Nineteen trials on a nanobody against a bacterial ParB-like nuclease domain protein

Let me begin with the two chains. The target is a ParB-like nuclease domain-containing protein from Bacteria, and the sequence may cover only one domain of it.

Target sequence: MDALASKPAVETWPVDRLRPYERNSRRHSAGQIEQIAASIRHWGWTMPILAADDGMVLAGHGRLAAGKLPGFTEVPVIVARGWTDQQKRAYVIADNRLTDASD

The binder is a nanobody of 116 residues, and it started out like this.

Starting binder sequence: QVQLQESGGGLVQAGGSLRLSCAASGNIDSNYFLGWYRQAPGKEREFVAGIGVVSIFYADSVKGRFTISRDNAKNTVYLQMNSLKPEDTAVYYCAALNVVTLKDYWGQGTQVTVSS

Folding the sequences together gives this model.
Amino acid sequence: MDALASKPAVETWPVDRLRPYERNSRRHSAGQIEQIAASIRHWGWTMPILAADDGMVLAGHGRLAAGKLPGFTEVPVIVARGWTDQQKRAYVIADNRLTDASD
Amino acid sequence: QVQLQESGGGLVQAGGSLRLSCAASGNIDSNYFLGWYRQAPGKEREFVAGIGVVSIFYADSVKGRFTISRDNAKNTVYLQMNSLKPEDTAVYYCAALNVVTLKDYWGQGTQVTVSS
């Protein structure tokens, strides 16, 4: 049981429970956020937001912003339970590098 | 700081039309998405229509009947509501969302009542 600690599952959270990471490097213009919102309305939530236990967003800041535009009250979330603060910081840094590379 | 003031609500017969206005003041820039929401008694507030820099969104329930537009000279957003139905009865709120900071601002609401 303990050796098979559960993998993160998609949960549904109120959007107001999520907090943007304070030092988040912004990658999206208002126009890009609007395009993300249009994609979600058309295709649905194909990628959940990754968040810490306390609601800090680790990945998916653009999707958080886009979720607020069409008035979603809830969003799909994967919670990084059991992560150390170092792991969370390392993930945010790595995610930012991948976002930069795709730009 | 953003301040929003709605107007144009009232009583109208089913099939009729109303035009709501939302005058925005304060520090509005291109980072703002402006929208209309509504709340009927005993129900949750729901999105109606929104307008941003490059996009316009409508709730499925109002597509083809409602039109959102913006007058940049007056810093005003309009909601033209045609073919109104009793189920459109609600308090209509104007809202502004800064898509970068995620801060939002709300008006006081204007009552729309559609009689059958």

Residues in both chains are numbered sequentially along the sequences shown, so the nanobody numbers don't follow any antibody numbering scheme. Everything I'll describe, structures and outcomes alike, was computed rather than measured, and whether any of these designs really binds is unknown.

The site on the target is built from helices and loops. The helices supply Ala30, Gly31, Ile33, Glu34, Gln35, Arg41, Leu64, Ala65 and Lys68. The loops add Pro20, Arg27, His28, Ser29, Leu69 and Pro70. So there is a good deal of greasy surface here, with charged residues set among it: Glu34 is negative, while Arg27, Arg41 and Lys68 are positive.

In the starting model, all three of the binder's variable loops touched this site. From CDR1, Phe33 lay against the target's Leu69. In CDR2, the backbones of Val53, Val54 and Ser55 hydrogen-bonded to the target's Glu34, and Phe57 reached Ala37, Ala38 and Arg41. In CDR3, Leu97, Val99 and Leu102 covered much of the greasy surface. Two framework residues helped: Phe47 touched Pro70, and Tyr37 hydrogen-bonded to the backbone of Leu69. Each trial made one replacement in the current lead, which at first was this starting design.

Trial 1 was N31M. The complex formed by the target and the binder bearing N31M was predicted to be looser than with the current lead, so the lead stayed as it was. Residue 31 sits in CDR1, where the original Asn31 made only marginal contact with the target's Ala30. With methionine there, the model did not settle on a placement it could trust. The replacement swaps a polar side chain for a greasy one, but the old contact was so slight that it doesn't explain the loss.

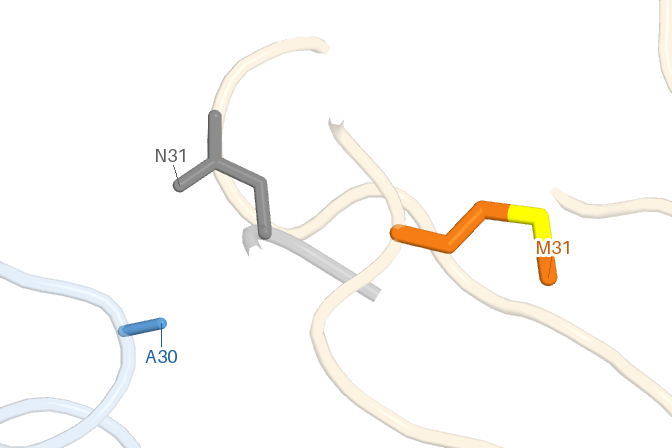
Close-up of N31M laid onto the earlier design's pose, with the old side chain in gray, the new one in orange and the target's Ala30 in blue. Dashes in these pictures mark polar contacts in a single prediction; only those that persist from model to model count as bonds in the text.

Trial 2 was F33L. The binder with F33L was predicted to be a weaker hit than the current lead, and it was not carried forward. Phe33, also in CDR1, had been resting on the target's Leu69. Leucine is greasy too, but it is smaller and has no aromatic ring, and its position was not modelled with confidence. One inference is that this spot makes use of the ring, and not just of greasiness.

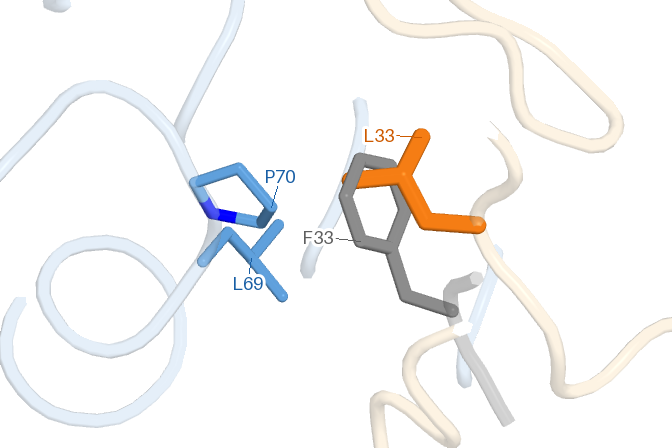
Close-up of F33L, with the target's Leu69 and Pro70.

Trial 3 was Y58R. For the Y58R variant, the interface with the target was predicted to bind no differently, and the current lead was kept. Residue 58 lies at the end of CDR2. Its contact was a hydrogen bond from its own backbone to the target's Arg41, and that bond was still there with arginine in place. Since the backbone makes the contact, the side chain probably matters little here, even when it brings a positive charge.

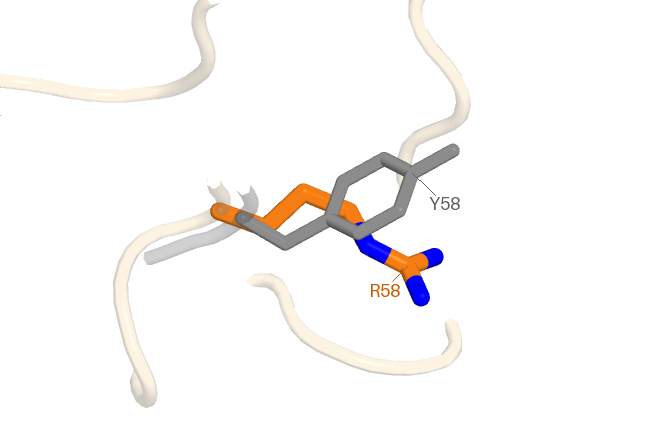
Close-up of Y58R, where no target residue is close enough to be drawn.

Trial 4 was V99L. The complex formed by the target and the binder bearing V99L was predicted to be tighter than with the current lead, so this design became the new lead. Val99 is in CDR3, and it touched the target's Ala30, Ile33 and Leu69. Leu99 touched the same three. Leucine is the larger of the two, so it may simply fill this greasy spot better. There were shifts elsewhere as well: Phe33 and Phe57 both gained contact with Pro70, while Ser55 lost its packing against Glu34, Phe57 let go of Ala37, and Leu97 let go of Leu69.

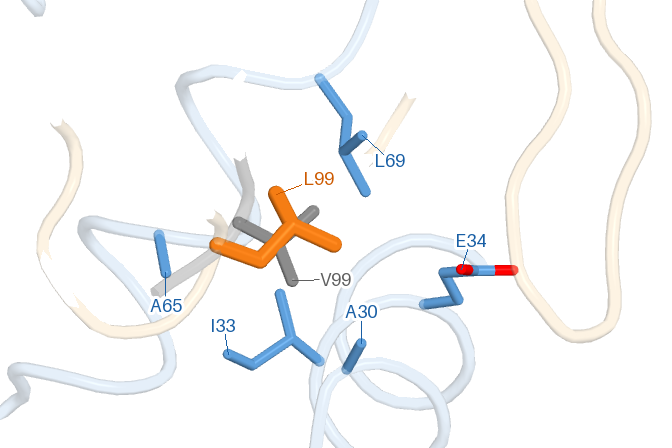
Close-up of V99L, with the target's Ala30, Ile33, Glu34, Ala65 and Leu69.

Trial 5 was F33M. The binder with F33M was predicted to be a much weaker hit than the current lead, and it was dropped. In the new lead, Phe33 touched both Leu69 and Pro70 of the target. Methionine is long, flexible and greasy, yet the model could not place it with any assurance. Like leucine before it, methionine has no aromatic ring, and that shared lack is the likeliest simple reason.

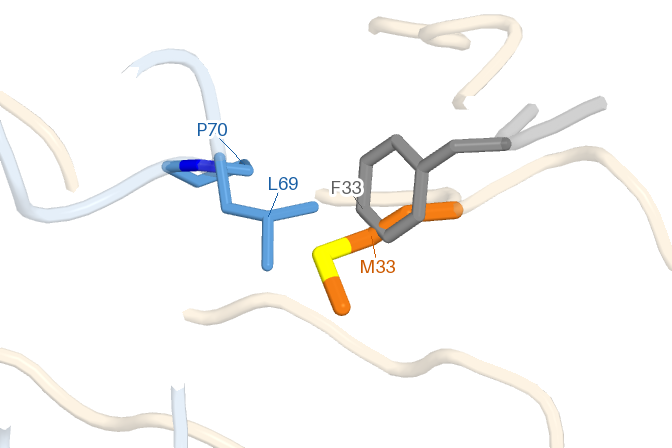
Close-up of F33M, with the target's Leu69 and Pro70.

Trial 6 was T101V. For the T101V variant, the interface with the target was predicted to bind about as well as before, and the lead did not change. Thr101 is in CDR3 and had only a glancing contact with the target's Pro20. Val101 kept no lasting contact at all. The two side chains are close in size, and with so little at stake to begin with, a neutral result is what one might expect.

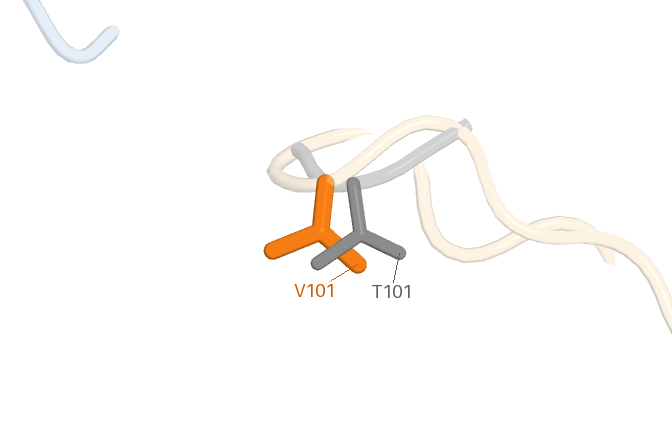
Close-up of T101V, where no target residue is close enough to be drawn.

Trial 7 was L97D. The complex formed by the target and the binder bearing L97D was predicted to be far looser than with the current lead, and the replacement was not kept. Leu97, in CDR3, lay against the target's Lys68. On paper, an aspartate beside a lysine looks attractive, since opposite charges attract. But the model gave no trustworthy position for Asp97, so there is no sign that such a pairing formed. The loss of a greasy side chain probably cost more than the new charge could return.

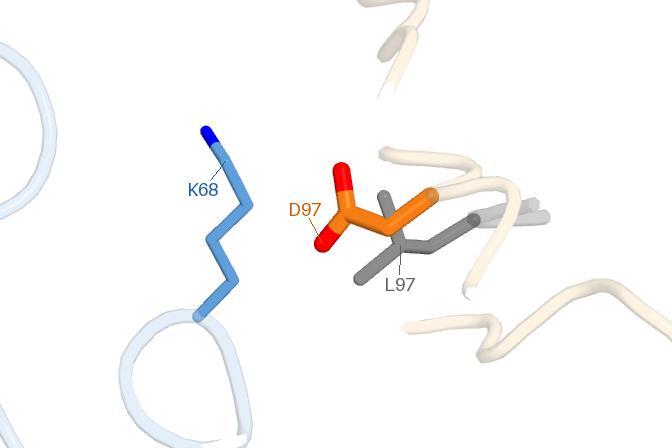
Close-up of L97D, with the target's Lys68.

Trial 8 was S55R. The binder with S55R was predicted to be a weaker hit than the current lead, which therefore stood. Ser55 is in CDR2, and it held the target's Glu34 twice, with a hydrogen bond from its backbone and another from its side chain. Arginine carries the charge opposite to glutamate's, so it might have seemed a natural partner. It is also far bulkier than serine, and the model was unsure where to put it. Its size may be the trouble.

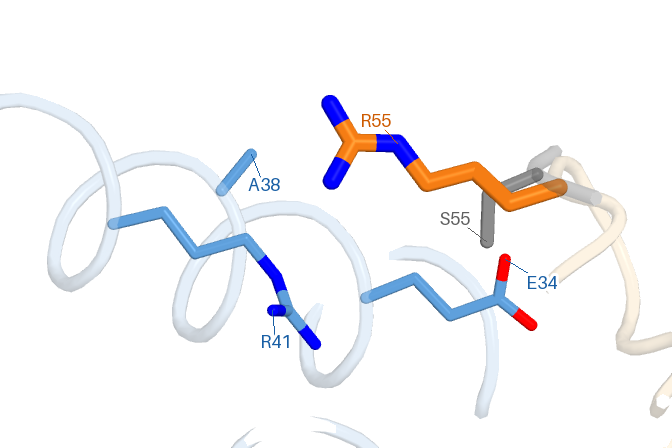
Close-up of S55R, with the target's Glu34, Ala38 and Arg41.

Trial 9 was V54R. For the V54R variant, the interface with the target was predicted to bind worse, and the lead was unchanged. Val54 sits next door in CDR2, and it both packed on Glu34 and hydrogen-bonded to it through its backbone. Here the new residue was well placed. Arg54 kept the backbone bond, still packed on Glu34, and added Gly31 and Gln35. So it had more contacts and the opposite charge to Glu34, and still a poorer prediction. The contacts don't explain that, though the jump in size is one possible reason.

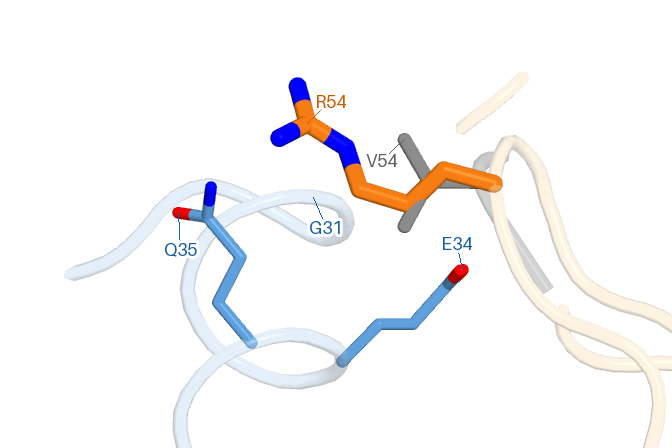
Close-up of V54R, with the target's Gly31, Glu34 and Gln35.

Trial 10 was F57D. The complex formed by the target and the binder bearing F57D was predicted to be about as tight as with the current lead, and the lead stayed. Phe57, in CDR2, packed on the target's Arg41 and Pro70. Asp57 was left with only a faint contact to Arg41. Losing that much packing would normally be expected to hurt, and the contacts don't show why it didn't. The opposite charges of aspartate and arginine may have offset part of the loss.

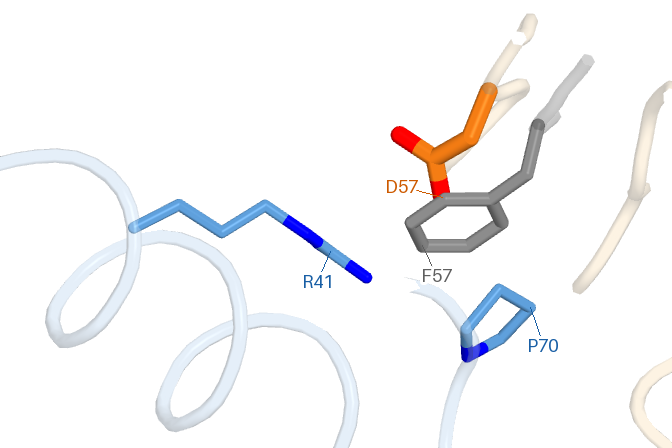
Close-up of F57D, with the target's Arg41 and Pro70.

Trial 11 was V54Y. The binder with V54Y was predicted to be a weaker hit than the current lead, and it went no further. This was the same CDR2 position beside Glu34 that had been tried with arginine. Tyrosine is uncharged and aromatic, quite unlike arginine, and the model could not position it reliably. What the two have in common is that both are much larger than valine, which suggests that there is little room for bulk here.

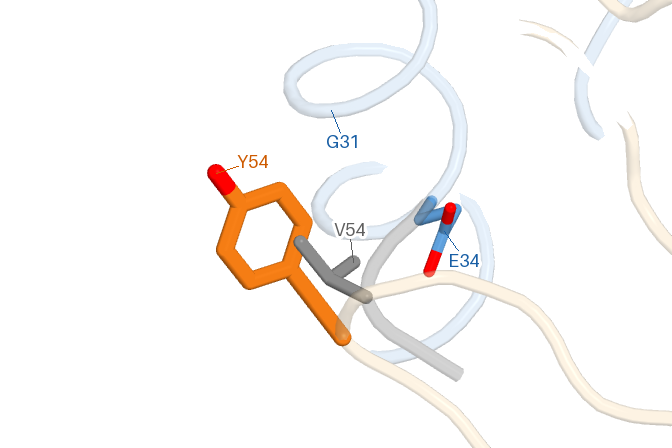
Close-up of V54Y, with the target's Gly31 and Glu34.

Trial 12 was F33Y. For the F33Y variant, the interface with the target was predicted to bind no differently, so the current lead held. Back in CDR1, Tyr33 kept Phe33's contacts with Leu69 and Pro70 of the target and added one with Glu34. Tyrosine keeps the aromatic ring and adds a hydroxyl group. The ring seems to be what counts, and the extra contact brought no visible gain.

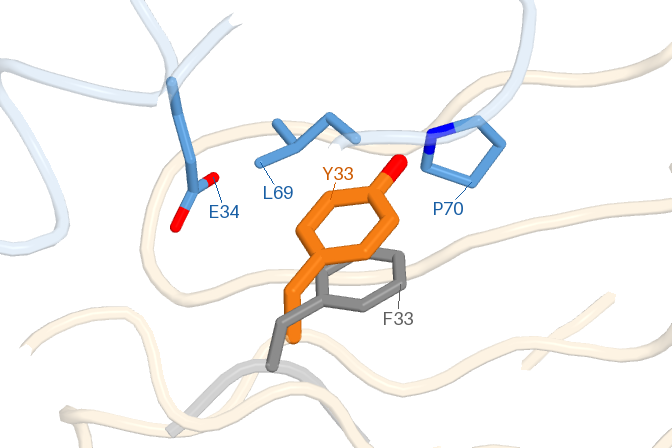
Close-up of F33Y, with the target's Glu34, Leu69 and Pro70.

Trial 13 was F57L. The complex formed by the target and the binder bearing F57L was predicted to be far tighter than with the current lead, and it became the new lead. Leu57 touched the same two target residues as Phe57, Arg41 and Pro70. Elsewhere, Val54 gained contact with Gly31, and Leu99 gained contact with Glu34. Leucine is greasy like phenylalanine but smaller, and that may have let the neighboring contacts settle more closely. Even so, these changes look modest beside so large a predicted gain.

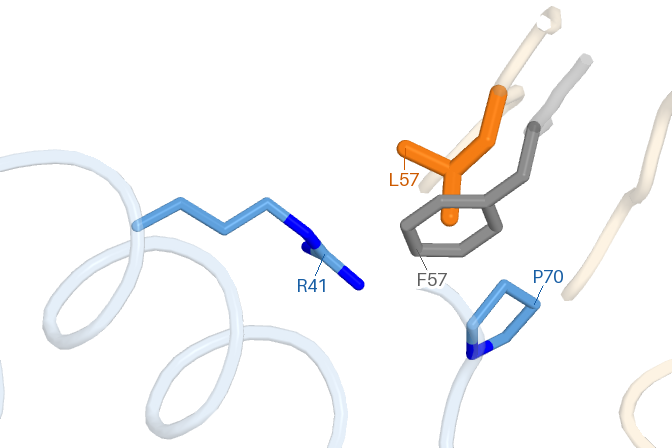
Close-up of F57L, with the target's Arg41 and Pro70.

Trial 14 was F33V. The binder with F33V was predicted to be a much weaker hit than the current lead, and it was set aside. Phe33 was still touching the target's Leu69 and Pro70, and Val33 could not be placed with confidence. Valine is greasy but small, and it has no ring. It joins leucine and methionine on the losing side, while tyrosine, which has a ring, held level.

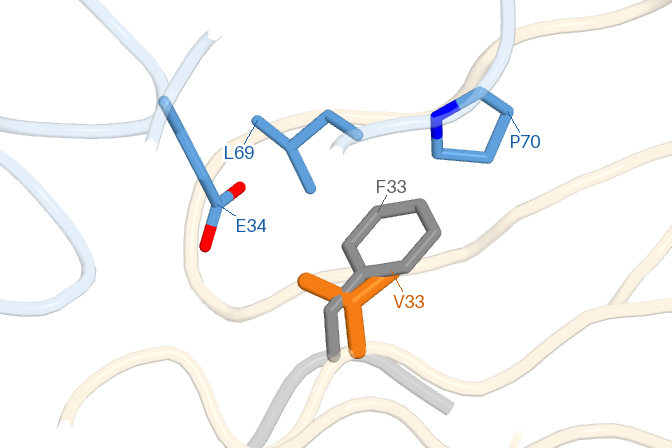
Close-up of F33V, with the target's Glu34, Leu69 and Pro70.

Trial 15 was L99R. For the L99R variant, the interface with the target was predicted to bind far worse, and the lead remained. By now Leu99 in CDR3 was touching Ala30, Ile33, Glu34 and Leu69 of the target. Arginine might have paired with Glu34, but the model offered no dependable position for it. Three of those four neighbors are greasy, so a charged side chain was probably a poor match.

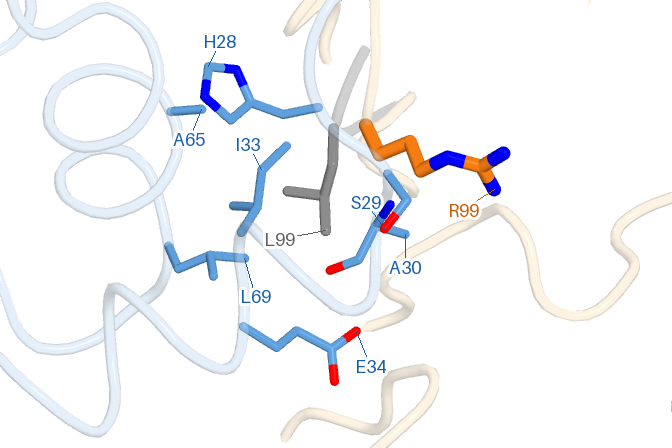
Close-up of L99R, with the target's His28, Ser29, Ala30, Ile33, Glu34, Ala65 and Leu69.

Trial 16 was L102F. The complex formed by the target and the binder bearing L102F was predicted to be looser than with the current lead, and it was not adopted. Leu102, toward the end of CDR3, packed on Pro20, Leu64 and Ala65 of the target. Phe102 kept Ala65 and picked up Lys68, but it lost Pro20 and Leu64, and over in CDR2 Leu57 lost Pro70. Both side chains are greasy, so the larger, more rigid ring probably fits this spot less well.

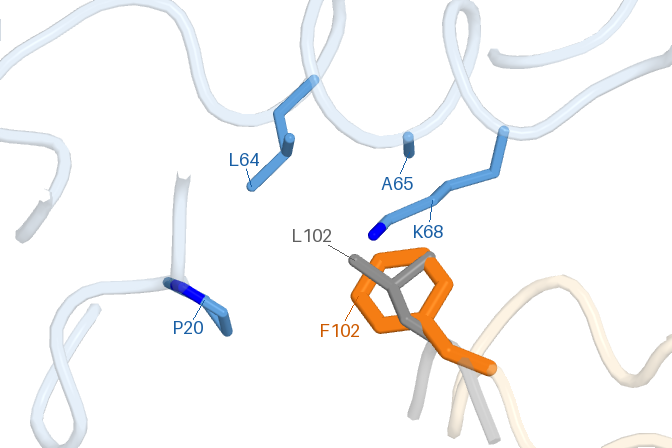
Close-up of L102F, with the target's Pro20, Leu64, Ala65 and Lys68.

Trial 17 was V100Q. The binder with V100Q was predicted to be a stronger hit than the current lead, and it took over as the lead. Val100 is in CDR3, and it had only brushed against Arg26 and His28 of the target. The side chain of Gln100 made a hydrogen bond to the backbone of His28. Valine's side chain can't form hydrogen bonds, so this new bond is a reasonable explanation for the gain. Leu99 lost its contact with Glu34 along the way.

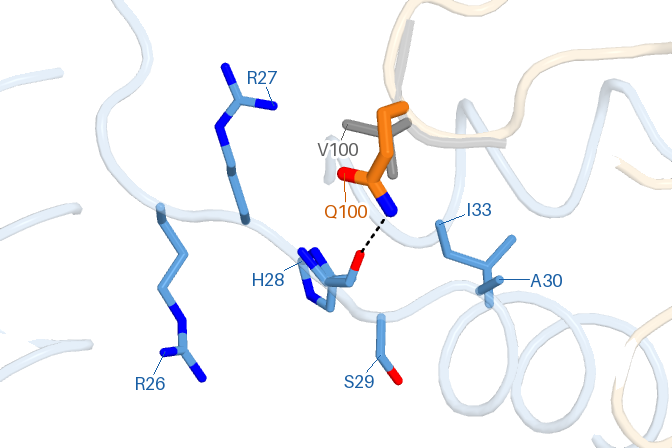
Close-up of V100Q, with the target's Arg26, Arg27, His28, Ser29, Ala30 and Ile33.

Trial 18 was G52D. For the G52D variant, the interface with the target was predicted to bind far worse, and the lead was retained. Gly52, in CDR2, had sat near Glu34 with hardly any contact. Asp52 put a second negative charge close to that glutamate, and the backbone hydrogen bonds from Val53, Val54 and Ser55 to Glu34 all disappeared. Gln100 did gain contact with Arg27. Repulsion between like charges is the likely reason for the drop.

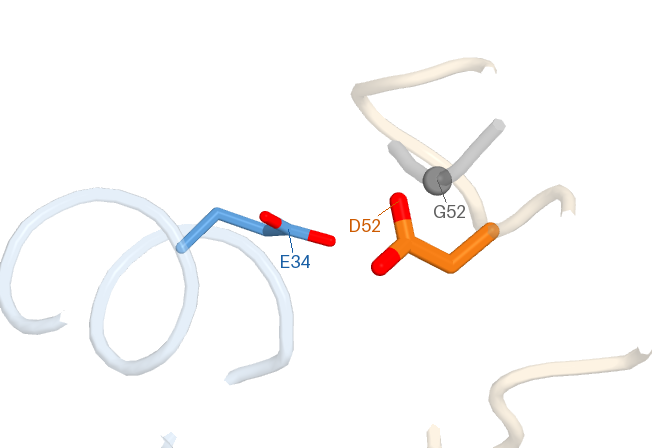
Close-up of G52D, with the target's Glu34.

Trial 19 was S55A. The complex formed by the target and the binder bearing S55A was predicted to be no tighter or looser than with the current lead, so the lead stood. Ala55 lost the side-chain hydrogen bond to Glu34, since alanine has no hydroxyl group. It kept the backbone bond and packed against Glu34 instead. That side-chain bond therefore seems to be dispensable, at least in the model.

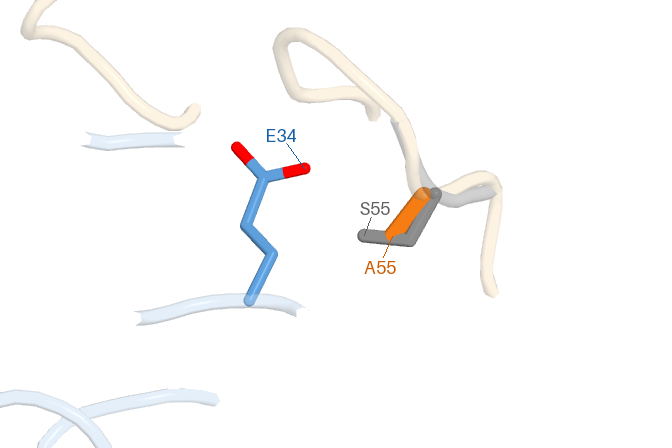
Close-up of S55A, with the target's Glu34.

That was the last trial, and the best design overall was the lead that came out of trial 17. It carries three replacements relative to the start: V99L, F57L and V100Q. It was predicted to bind far better than the starting design, with moderate confidence in the modelled interface.

Final binder sequence: QVQLQESGGGLVQAGGSLRLSCAASGNIDSNYFLGWYRQAPGKEREFVAGIGVVSILYADSVKGRFTISRDNAKNTVYLQMNSLKPEDTAVYYCAALNLQTLKDYWGQGTQVTVSS

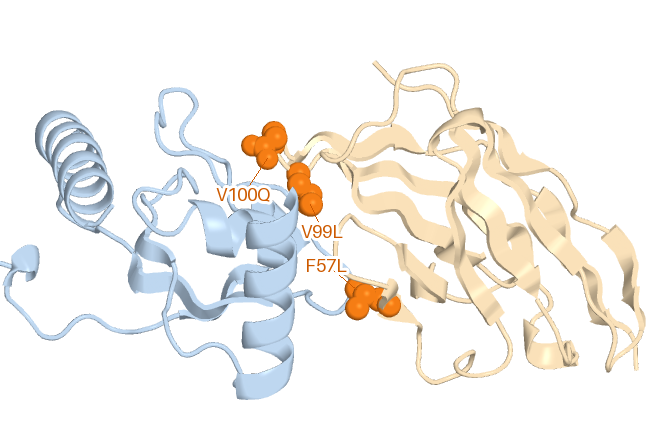
The whole final complex, with the target in pale blue, the binder in pale orange, and the side chains that differ from the start shown as orange spheres.

So what does this target seem to want from a binder? The predictions favor an aromatic side chain at position 33, against the target's Leu69 and Pro70. Phenylalanine and tyrosine came out level there, while leucine, methionine and valine all fell behind. Around Glu34, they favor letting the CDR2 backbone do the holding. That means keeping position 54 small, since arginine and tyrosine both did worse than valine, and keeping 55 small as well, where serine and alanine were equals and arginine lost. A negative charge at position 52 is best avoided, because it sits too near Glu34.

Over the greasy surface, the predictions favor leucine at 99, ahead of valine and well ahead of arginine. They also favor leucine at 102 over phenylalanine, and leucine at 97 over aspartate, though each of those rests on a single comparison. At 57, leucine was clearly preferred to phenylalanine, but aspartate matched phenylalanine, so greasiness alone can't be the rule there. At 100, a polar side chain able to reach the backbone of His28 looks worthwhile.

Positions 58 and 101 tolerated the one change each was given, and they look like places with freedom to vary. Phe47 and Val53 also touch the target in the final model, but neither was ever replaced, so their importance is still an open question. The broad lesson is to match greasy with greasy, keep bulk away from Glu34, and not to count on an opposite charge nearby to rescue a poor fit. Arginine near Glu34 and aspartate near Lys68 were both predicted to do worse than the smaller or greasier residues they replaced.